# Designing a minibinder for a Didymella AA1-like protein

The target is an AA1-like domain-containing protein from Didymella.

Target sequence: MRFHLSTVILALLSLAACAPSADVTNTDVSRTVDIRAGEPAAAAQAPRAAPSSFLVQSFEVWMPFPLYKGSMKSRAIFEVSMFPSVADWSATCWTTTSETLCDPNVWYNCTVSAENERVMFRFGQDLTSVDIKRRWTYGETTMTVTASEPAVWNEGMNPQRQNVTVSQWGKCYKRPNGWKLDWKTMVG

Starting binder: PSLASLRAFFGDPELLAAFLREYGYNPETGMWRRKDYKPPPGDGENLSDDAAWDADRRARRRRRAR

This is the structural model for those sequences.
């Protein structure tokens, strides 16, 4: 029986991903990640719908305060799928860095299973936006699609409504439910 | 992508028609861009995608000025 090390450990590490000591090595992420469907406010579609966005799930970002940059790295991790769903495609996007994580001039790679495919992500300054780019082949066409959406973060006092947790070492940004990032450009 | 490629990708003519209503095409770059999308200002200097988009806007303004 083939057992990937990773499924149970990844779920636990994803829950702990805002802890700065998490050290995740994942070379082969299966598509066993449950896609928590976002809230497509749109109506259910009877015919098959073409995808028009990415769905981001289990989004977590950790950014230590500048005082701790020498001993802690920033970290990002989330899952990406197509929305509406087409086939069982997904990508795992993660990075750790001692540099500025939210630099709009820096793209980070995601892990995808197909060799002829690339998925990348970047963040706007202070995590005010998230961009995802996917290049893949459909038939004989190579498609490149970029999605971009602003992000709003709440550091309110009610722990049940906040999506940013501030500690003495840094900030943890979470969106555990599905987050739809609409496609903005397409080149092929 | 070409219209033929988009037709193959979407499959359903109504989905293609919806895409064509929401996106504009720039033939100099081959890029489809959503009509309501405003890319961030100062985002990477003179990226080819941004330059093509700006050229398309200038061309549209020139046509209206004529």
């Amino acid at each position: 029986m083939r057992f990937h090390l990773s499924t149970v450990i990844l779920a636990l590490l994803s829950l702990a991903a805002c802890a700065p000591s998490a050290d995740v090595t994942n070379t082969d992420v299966s598509r066993t990640v449950d896609i928590r469907a976002g809230e497509p406010a749109a109506a259910a579609q009877a015919p098959r719908a073409a995808p028009s966005s990415f769905l981001v799930q289990s989004f977590e970002v950790w950014m230590p305060f500048p005082l701790y940059k020498g001993s802690m790295k920033s970290r990002a991790i989330f899952e990406v799928s197509m929305f509406p769903s087409v086939a069982d495609w997904s990508a795992t996007c993660w990075t750790t860095t001692s540099e500025t994580l939210c630099d709009p001039n820096v793209w980070y790679n995601c892990t995808v299973s197909a060799e002829n495919e690339r998925v990348m992500f970047r963040f706007g300054q202070d995590l005010t936006s998230v961009d995802i780019k996917r290049r893949w082949t459909y038939g004989e066409t190579t498609m490149t699609v970029t999605a971009s959406e602003p992000a709003v973060w709440n550091e309110g006092m009610n722990p049940q409504r906040q999506n940013v947790t501030v500690s003495q070492w840094g900030k943890c940004y979470k969106r555990p439910n599905g987050w739809k990032l609409d496609w903005k450009t397409m080149v092929g | 992508p070409s219209l033929a490629s988009l037709r193959a990708f979407f499959g359903d003519p109504e989905l293609l028609a919806a895409f064509l209503r929401e996106y504009g095409y720039n033939p100099e770059t081959g890029m489809w861009r959503r009509k309501d999308y405003k890319p961030p200002p100062g985002d990477g200097e003179n990226l080819s995608d941004d330059a093509a988009w700006d050229a398309d806007r200038r061309a549209r303004r020139r046509r209206r000025a004529r």

Every structure and binding effect described here is a computed prediction rather than a measurement.

## Round 1: P1R and R33E

The binder's P1 rests on target M143, M186, V187 and G188, and its R33 on target T185. What do P1R and R33E do? The modelled interface deteriorates sharply, leaving no reliable pose. Arginine may suit that largely nonpolar patch poorly, but the charge reversal at 33 could also be responsible.

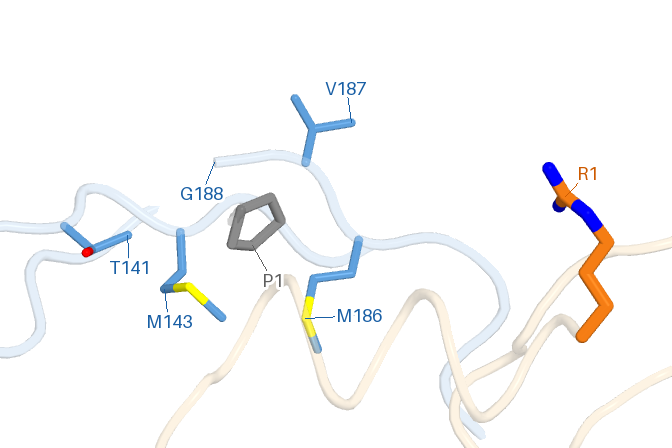
P1R overlaid on the earlier pose near M143 and M186, with the old side chain gray, the new one orange and target residues blue. In every panel, a dashed line is a polar contact in that particular model; the discussion ignores those that don't recur across predictions.

## Round 2: P1Y and F9V

In the binder's first helix, F9 nestles against target P51, W136, Y138, M143 and W183. What if F9V accompanies P1Y? The pair is predicted to be very harmful. The binder cannot be placed with confidence, perhaps because valine underfills this aromatic pocket or tyrosine crowds proline's site.

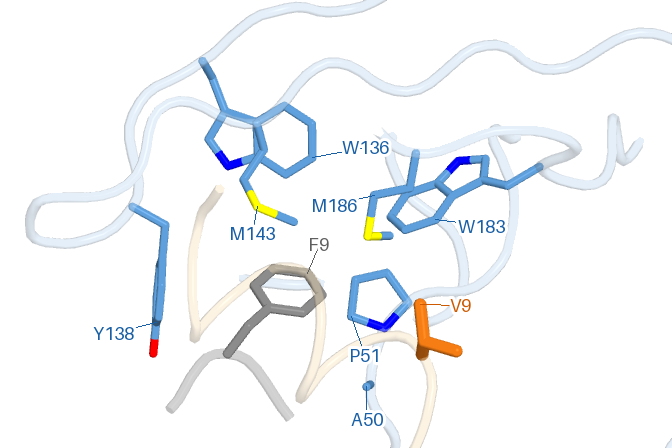
F9V overlaid on the earlier pose near target W136, Y138 and W183.

## Round 3: W53F and R60A

Neither W53 nor R60, in the binder's third helix, touches the target consistently. Do W53F and R60A matter? They are predicted to be harmless, with no net benefit, and are not kept. The pose shifts, and F53 meets target R118, K133 and R135, while A60 makes no lasting contact.

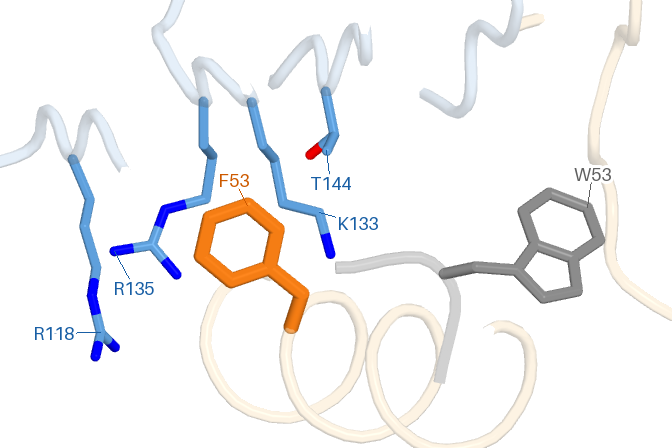
W53F near target R118, K133 and R135, with the old binder overlaid on the new pose.

## Round 4: P1F, F9M and R33F

How do P1F, F9M and R33F fare, replacing the binder's contacts with target M186, the aromatic pocket and T185? They are expected to reduce affinity greatly. No dependable pose emerges, suggesting that hydrophobic character alone cannot replace the original shapes.

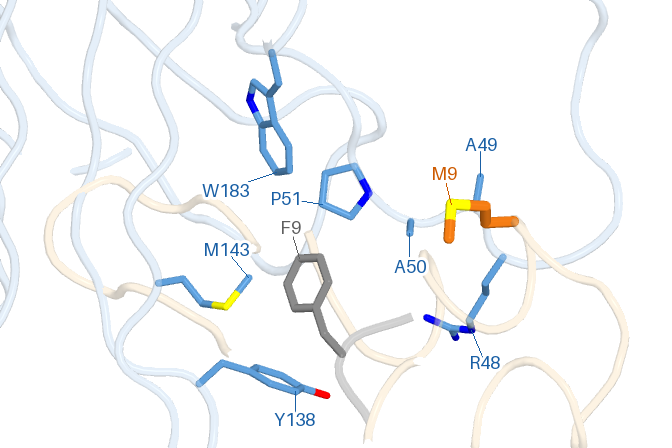
F9M overlaid on the earlier pose near target Y138, M143 and W183.

## Round 5: S5A, F9V and R33P

Binder S5 hydrogen-bonds to target T141. What follows when S5A joins F9V in the pocket and R33P beside target T185? The modelled interface deteriorates badly, and the binder's position becomes uncertain. Proline lacks a backbone NH and could distort the second strand, whose neighbouring residues pair with the target, though the other mutations may contribute.

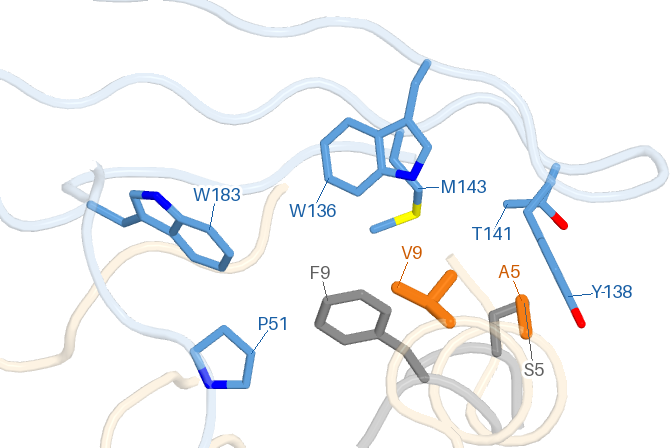
F9V and S5A with target W136, Y138 and T141.

## Round 6: A8L and F10Y

Binder A8 makes a backbone hydrogen bond to target Y138, and F10 leans on target A50. What about A8L and F10Y? Expected affinity is essentially unchanged, so the starting design remains the current lead. In a shifted pose, L8 only grazes Y138, while Y10 keeps the ring contact with A50.

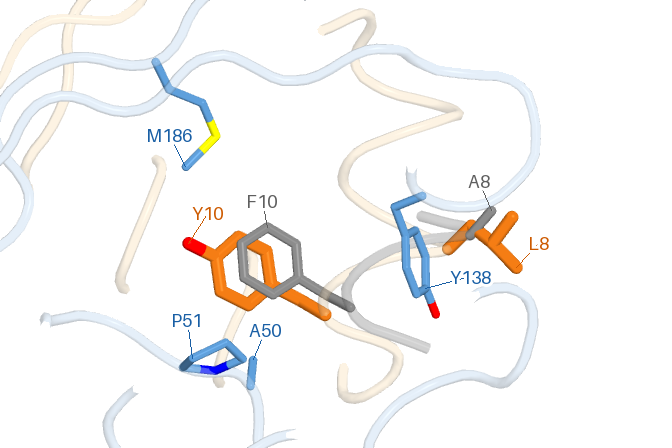
F10Y and A8L with target A50, P51 and Y138.

## Round 7: F9D and L15Y

L15, in the binder's second helix, touches target A49 and A50. What happens with L15Y plus F9D in the aromatic pocket? This combination is predicted to be severely harmful. No trustworthy pose remains; burying a carboxylate among nonpolar groups is a plausible cause, although it is not tested alone.

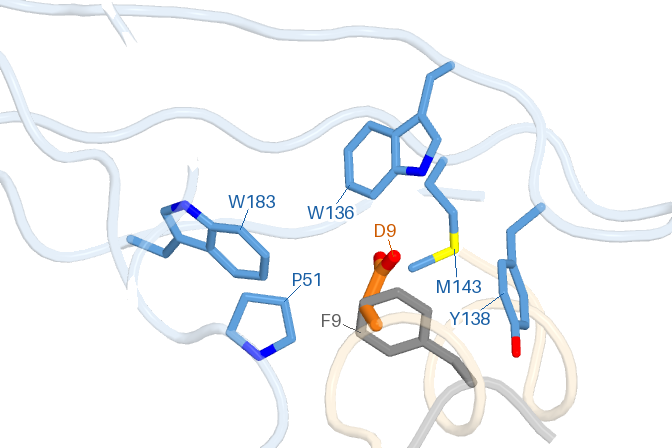
F9D overlaid on the earlier pose near target W136, M143 and W183.

## Round 8: L6I, F9M and Y37R

Binder L6 brushes target M186, and the loop residue Y37 lies on target S148, K184 and T185. Where do L6I, Y37R and the pocket mutation F9M lead? They are expected to reduce affinity. The pose is unreliable, possibly because rings are lost at 9 and 37, or because arginine brings positive charge toward K184.

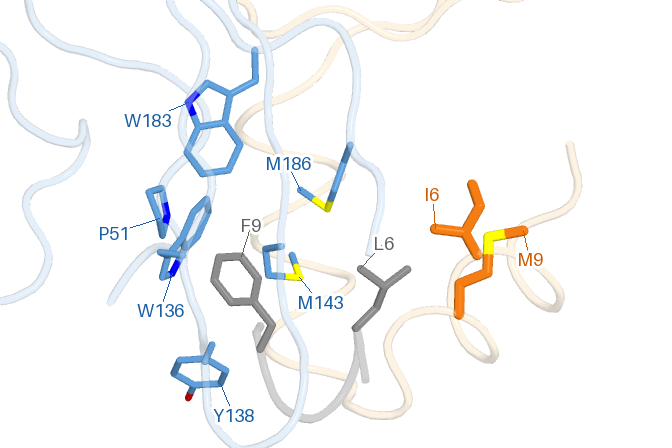
F9M and L6I overlaid on the earlier pose near target W136, W183 and M186.

## Round 9: L6A and R33L

What comes of L6A, at the light contact with target M186, together with R33L, at target T185? The modelled interface deteriorates drastically, with no convincing pose. The modest original contacts do not explain so large an effect.

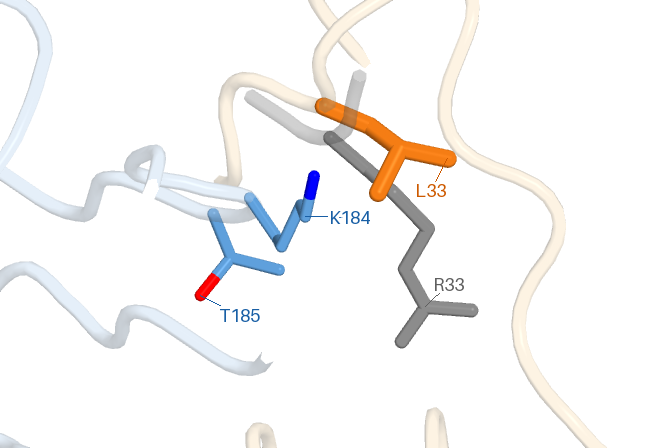
R33L with target K184 and T185.

## Round 10: Y23F, W53F and R57E

Y23, in the binder's first strand, hydrogen-bonds to the backbone of target W183, while W53 and R57 have no stable partners. How do Y23F, W53F and R57E combine? They are predicted to be helpful, and this becomes the current lead.

F23 lies against target W183 and K184, F53 spreads across R118, M120, K133, R134 and R135, and E57 just reaches R118. Binder R34 loses its salt bridge to target D182. Since W53F brought no gain in round 3, it may need company, such as an acid in place of arginine near this basic surface.

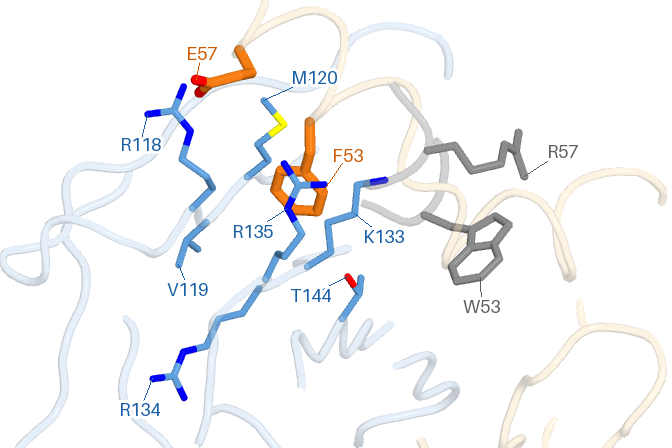
W53F and R57E near target R118, M120 and R135, with the old binder overlaid on the new pose.

## Round 11: F9Y and R34W

Binder F9 now touches target W136, Y138 and M143, while R34 pairs backbones with target K184, despite their like charges. What is the effect of F9Y and R34W? Affinity is expected to fall steeply. With no credible pose, an unsatisfied hydroxyl in the pocket and excess bulk on the strand are both possible explanations.

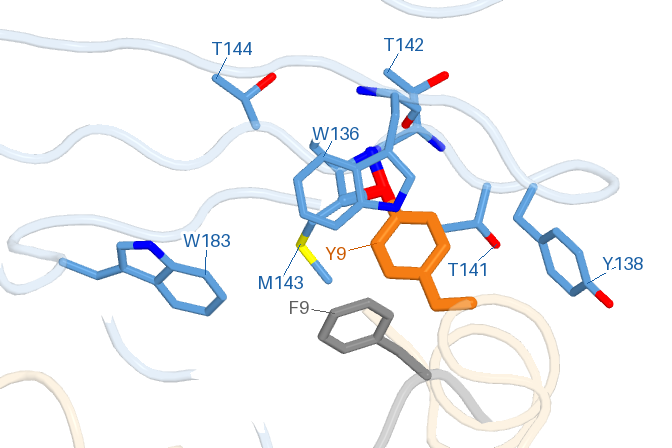
F9Y with target W136, Y138, M143 and W183.

## Round 12: A8D and Y37F

Binder A8 bonds to target Y138 through its backbone, and Y37 sits on target K184. What changes with A8D and Y37F? The modelled interface improves, and both join the current lead. D8 adds a side-chain hydrogen bond to Y138, and F37 covers S148 and K184. Either could account for the gain, which comes even though binder S5 loses its bond to target T141.

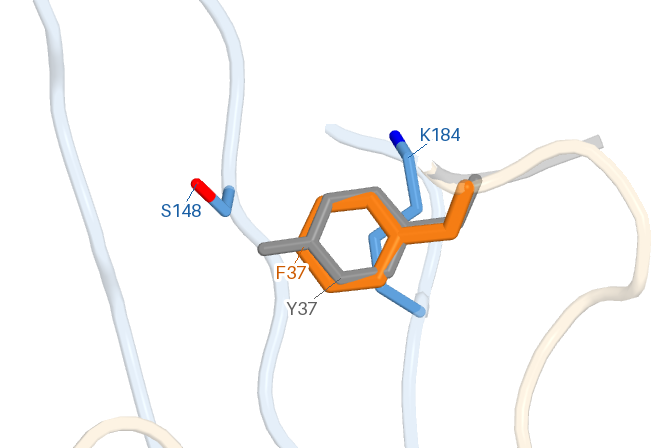
Y37F with target S148 and K184.

## Round 13: F9W, R60A and R63E

Binder F9 occupies the aromatic pocket, R60 now presses on the similarly charged target R118, and R63 has no regular partner. How does the design respond to F9W, R60A and R63E? The set is predicted to be harmful. W9 additionally reaches target P51 and M82, A60 skims W107, N109 and M120, and E63 stays unengaged. Binder P1 and F37 lose contacts, so the larger ring may unsettle the fit.

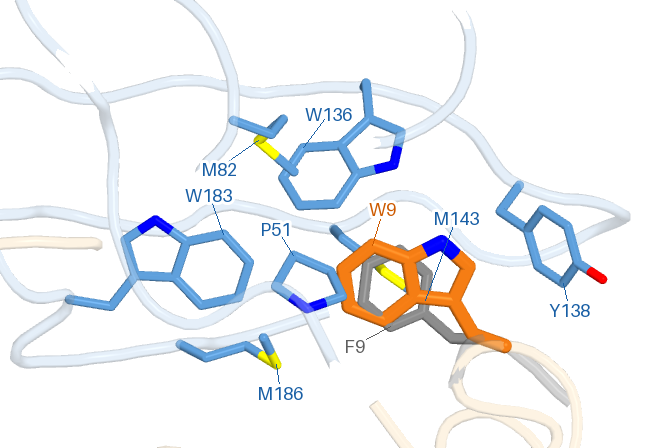
F9W with target P51, M82, W136 and W183.

## Round 14: D50P and R60A

D50, early in the binder's third helix, forms a salt bridge with target R135 and a hydrogen bond with T144. What results from D50P with R60A, beside target R118? The pair is expected to enhance affinity and enters the current lead.

P50 rests on target V187, A60 only lightly touches the target, and binder S48 gains contacts with target T144 and T146. Proline may steady the helix start while alanine relieves repulsion. R60A brought no gain in rounds 3 and 13, however, so its own share is unclear.

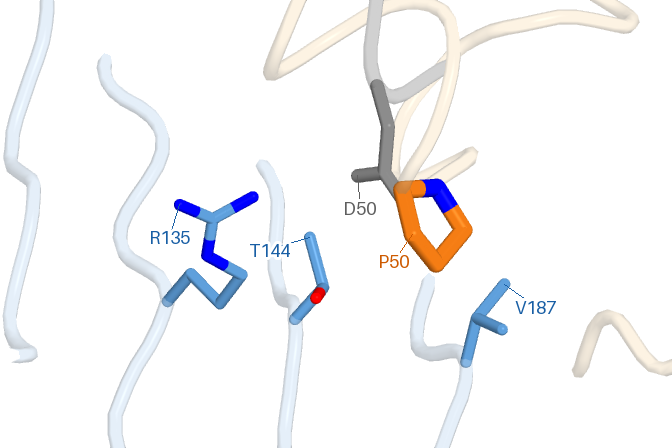
D50P with target R135, T144 and V187.

## Round 15: S5V and M31I

Binder S5 now hardly meets target T141, and M31 spans target T185 and V187. Do S5V and M31I make a difference? They are predicted to be harmless but no better, and are dropped. V5 meets target Y138 and I31 retains only V187. Binder L47 takes up a bond to target T146 as S48 lets go, so gains and losses may cancel.

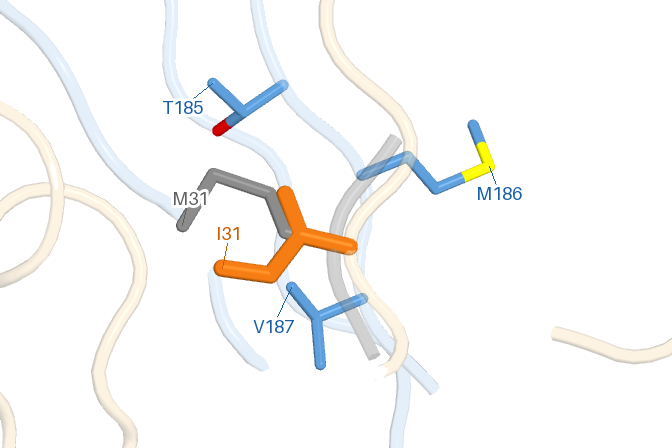
M31I with target T185, M186 and V187.

## Round 16: L6F, F23W and L47Y

Binder L6 grazes target M186, F23 touches K184, and L47 lies on T146 and T185. What do L6F, F23W and L47Y bring? The modelled interface deteriorates greatly. F6 and W23 both press on M186, and Y47 hydrogen-bonds to target D131 and A147. Yet binder D8 loses its backbone bond to Y138, and F9 leaves W136, suggesting that added bulk displaces the first helix.

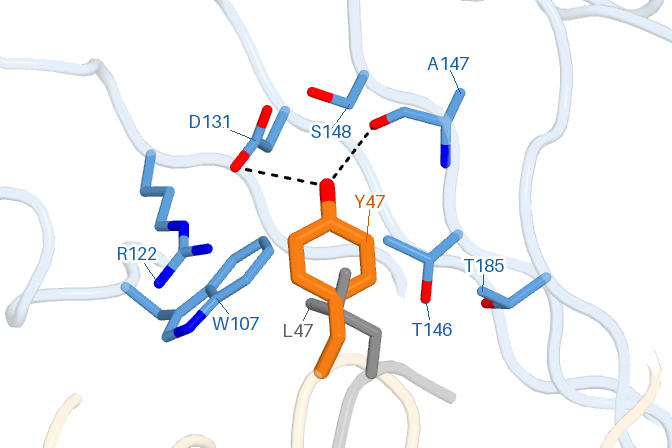
L47Y with target D131, T146 and A147.

## Round 17: S48M and D54H

Binder S48 hydrogen-bonds with target T144, T146 and T185, and D54 forms a salt bridge with target R135. What about S48M and D54H? These mutations are expected to reduce affinity. M48 scarcely reaches T185, and H54 keeps only a hydrogen bond to R135. Losing the serine's network, the charge pair or both probably explains it.

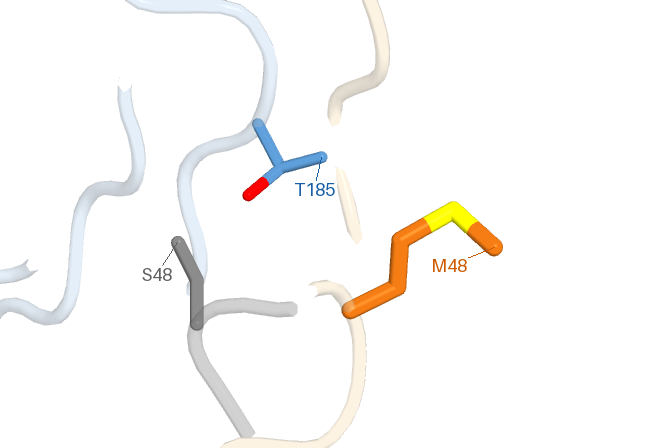
S48M near target T185, with the old binder overlaid on the new pose.

## Round 18: P50G and R64M

Binder P50 contacts target V187, and R64 contacts target W94. How do P50G and R64M compare? The modelled interface is about as good as before, and neither is retained. G50 merely brushes target R135 and M64 has no settled partner, so both original contacts appear dispensable.

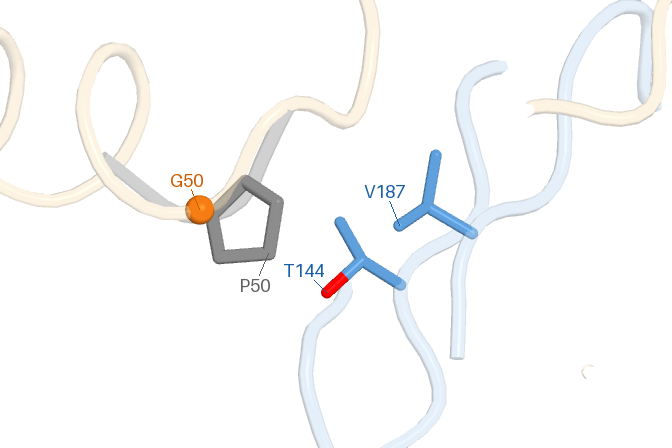
P50G with target T144 and V187.

## What this target wants

The best design comes from round 14 and carries A8D, Y23F, Y37F, D50P, W53F, R57E and R60A. Its interface is confidently modelled and predicted to be far better than the starting one.

Final binder: PSLASLRDFFGDPELLAAFLREFGYNPETGMWRRKDFKPPPGDGENLSDPAAFDADERAARRRRAR

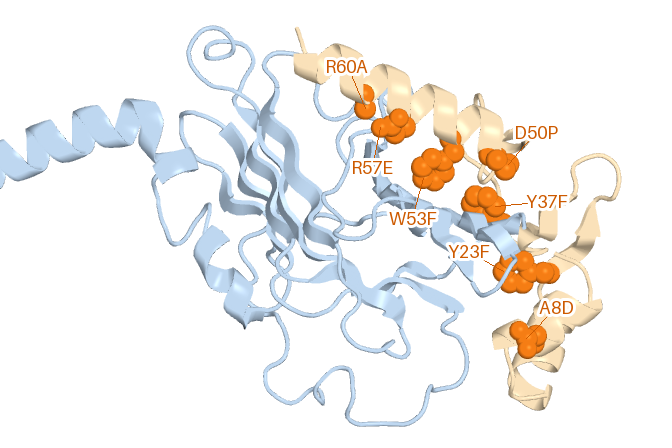
The final complex, with the target pale blue, the binder pale orange and changed side chains as orange spheres.

The predictions favor phenylalanine at binder position 9, against target W136, Y138 and W183, with proline at 1 and aspartate at 8 nearby. They also favor an intact strand, where binder W32 and R34 pair with target M186 and K184, and R33 rests on T185. Phenylalanines at 23 and 37 cover target K184, and the small, polar S48 bonds among the target's threonines.

Along the third helix, the predictions favor F53 lying across the target's basic side chains, with acids to match their charges: binder D54 with R135, D56 with K133 and E57 with R118. In the adjoining loop, binder D43 pairs with target R122. Positions 10, 31, 50 and 64 appear more tolerant.

The predictions argue against replacing binder P1, F9 or R33, enlarging 6, 23 and 47 together, or giving up the polar pair S48 and D54. Because mutations always came in groups, each single-position preference remains an inference.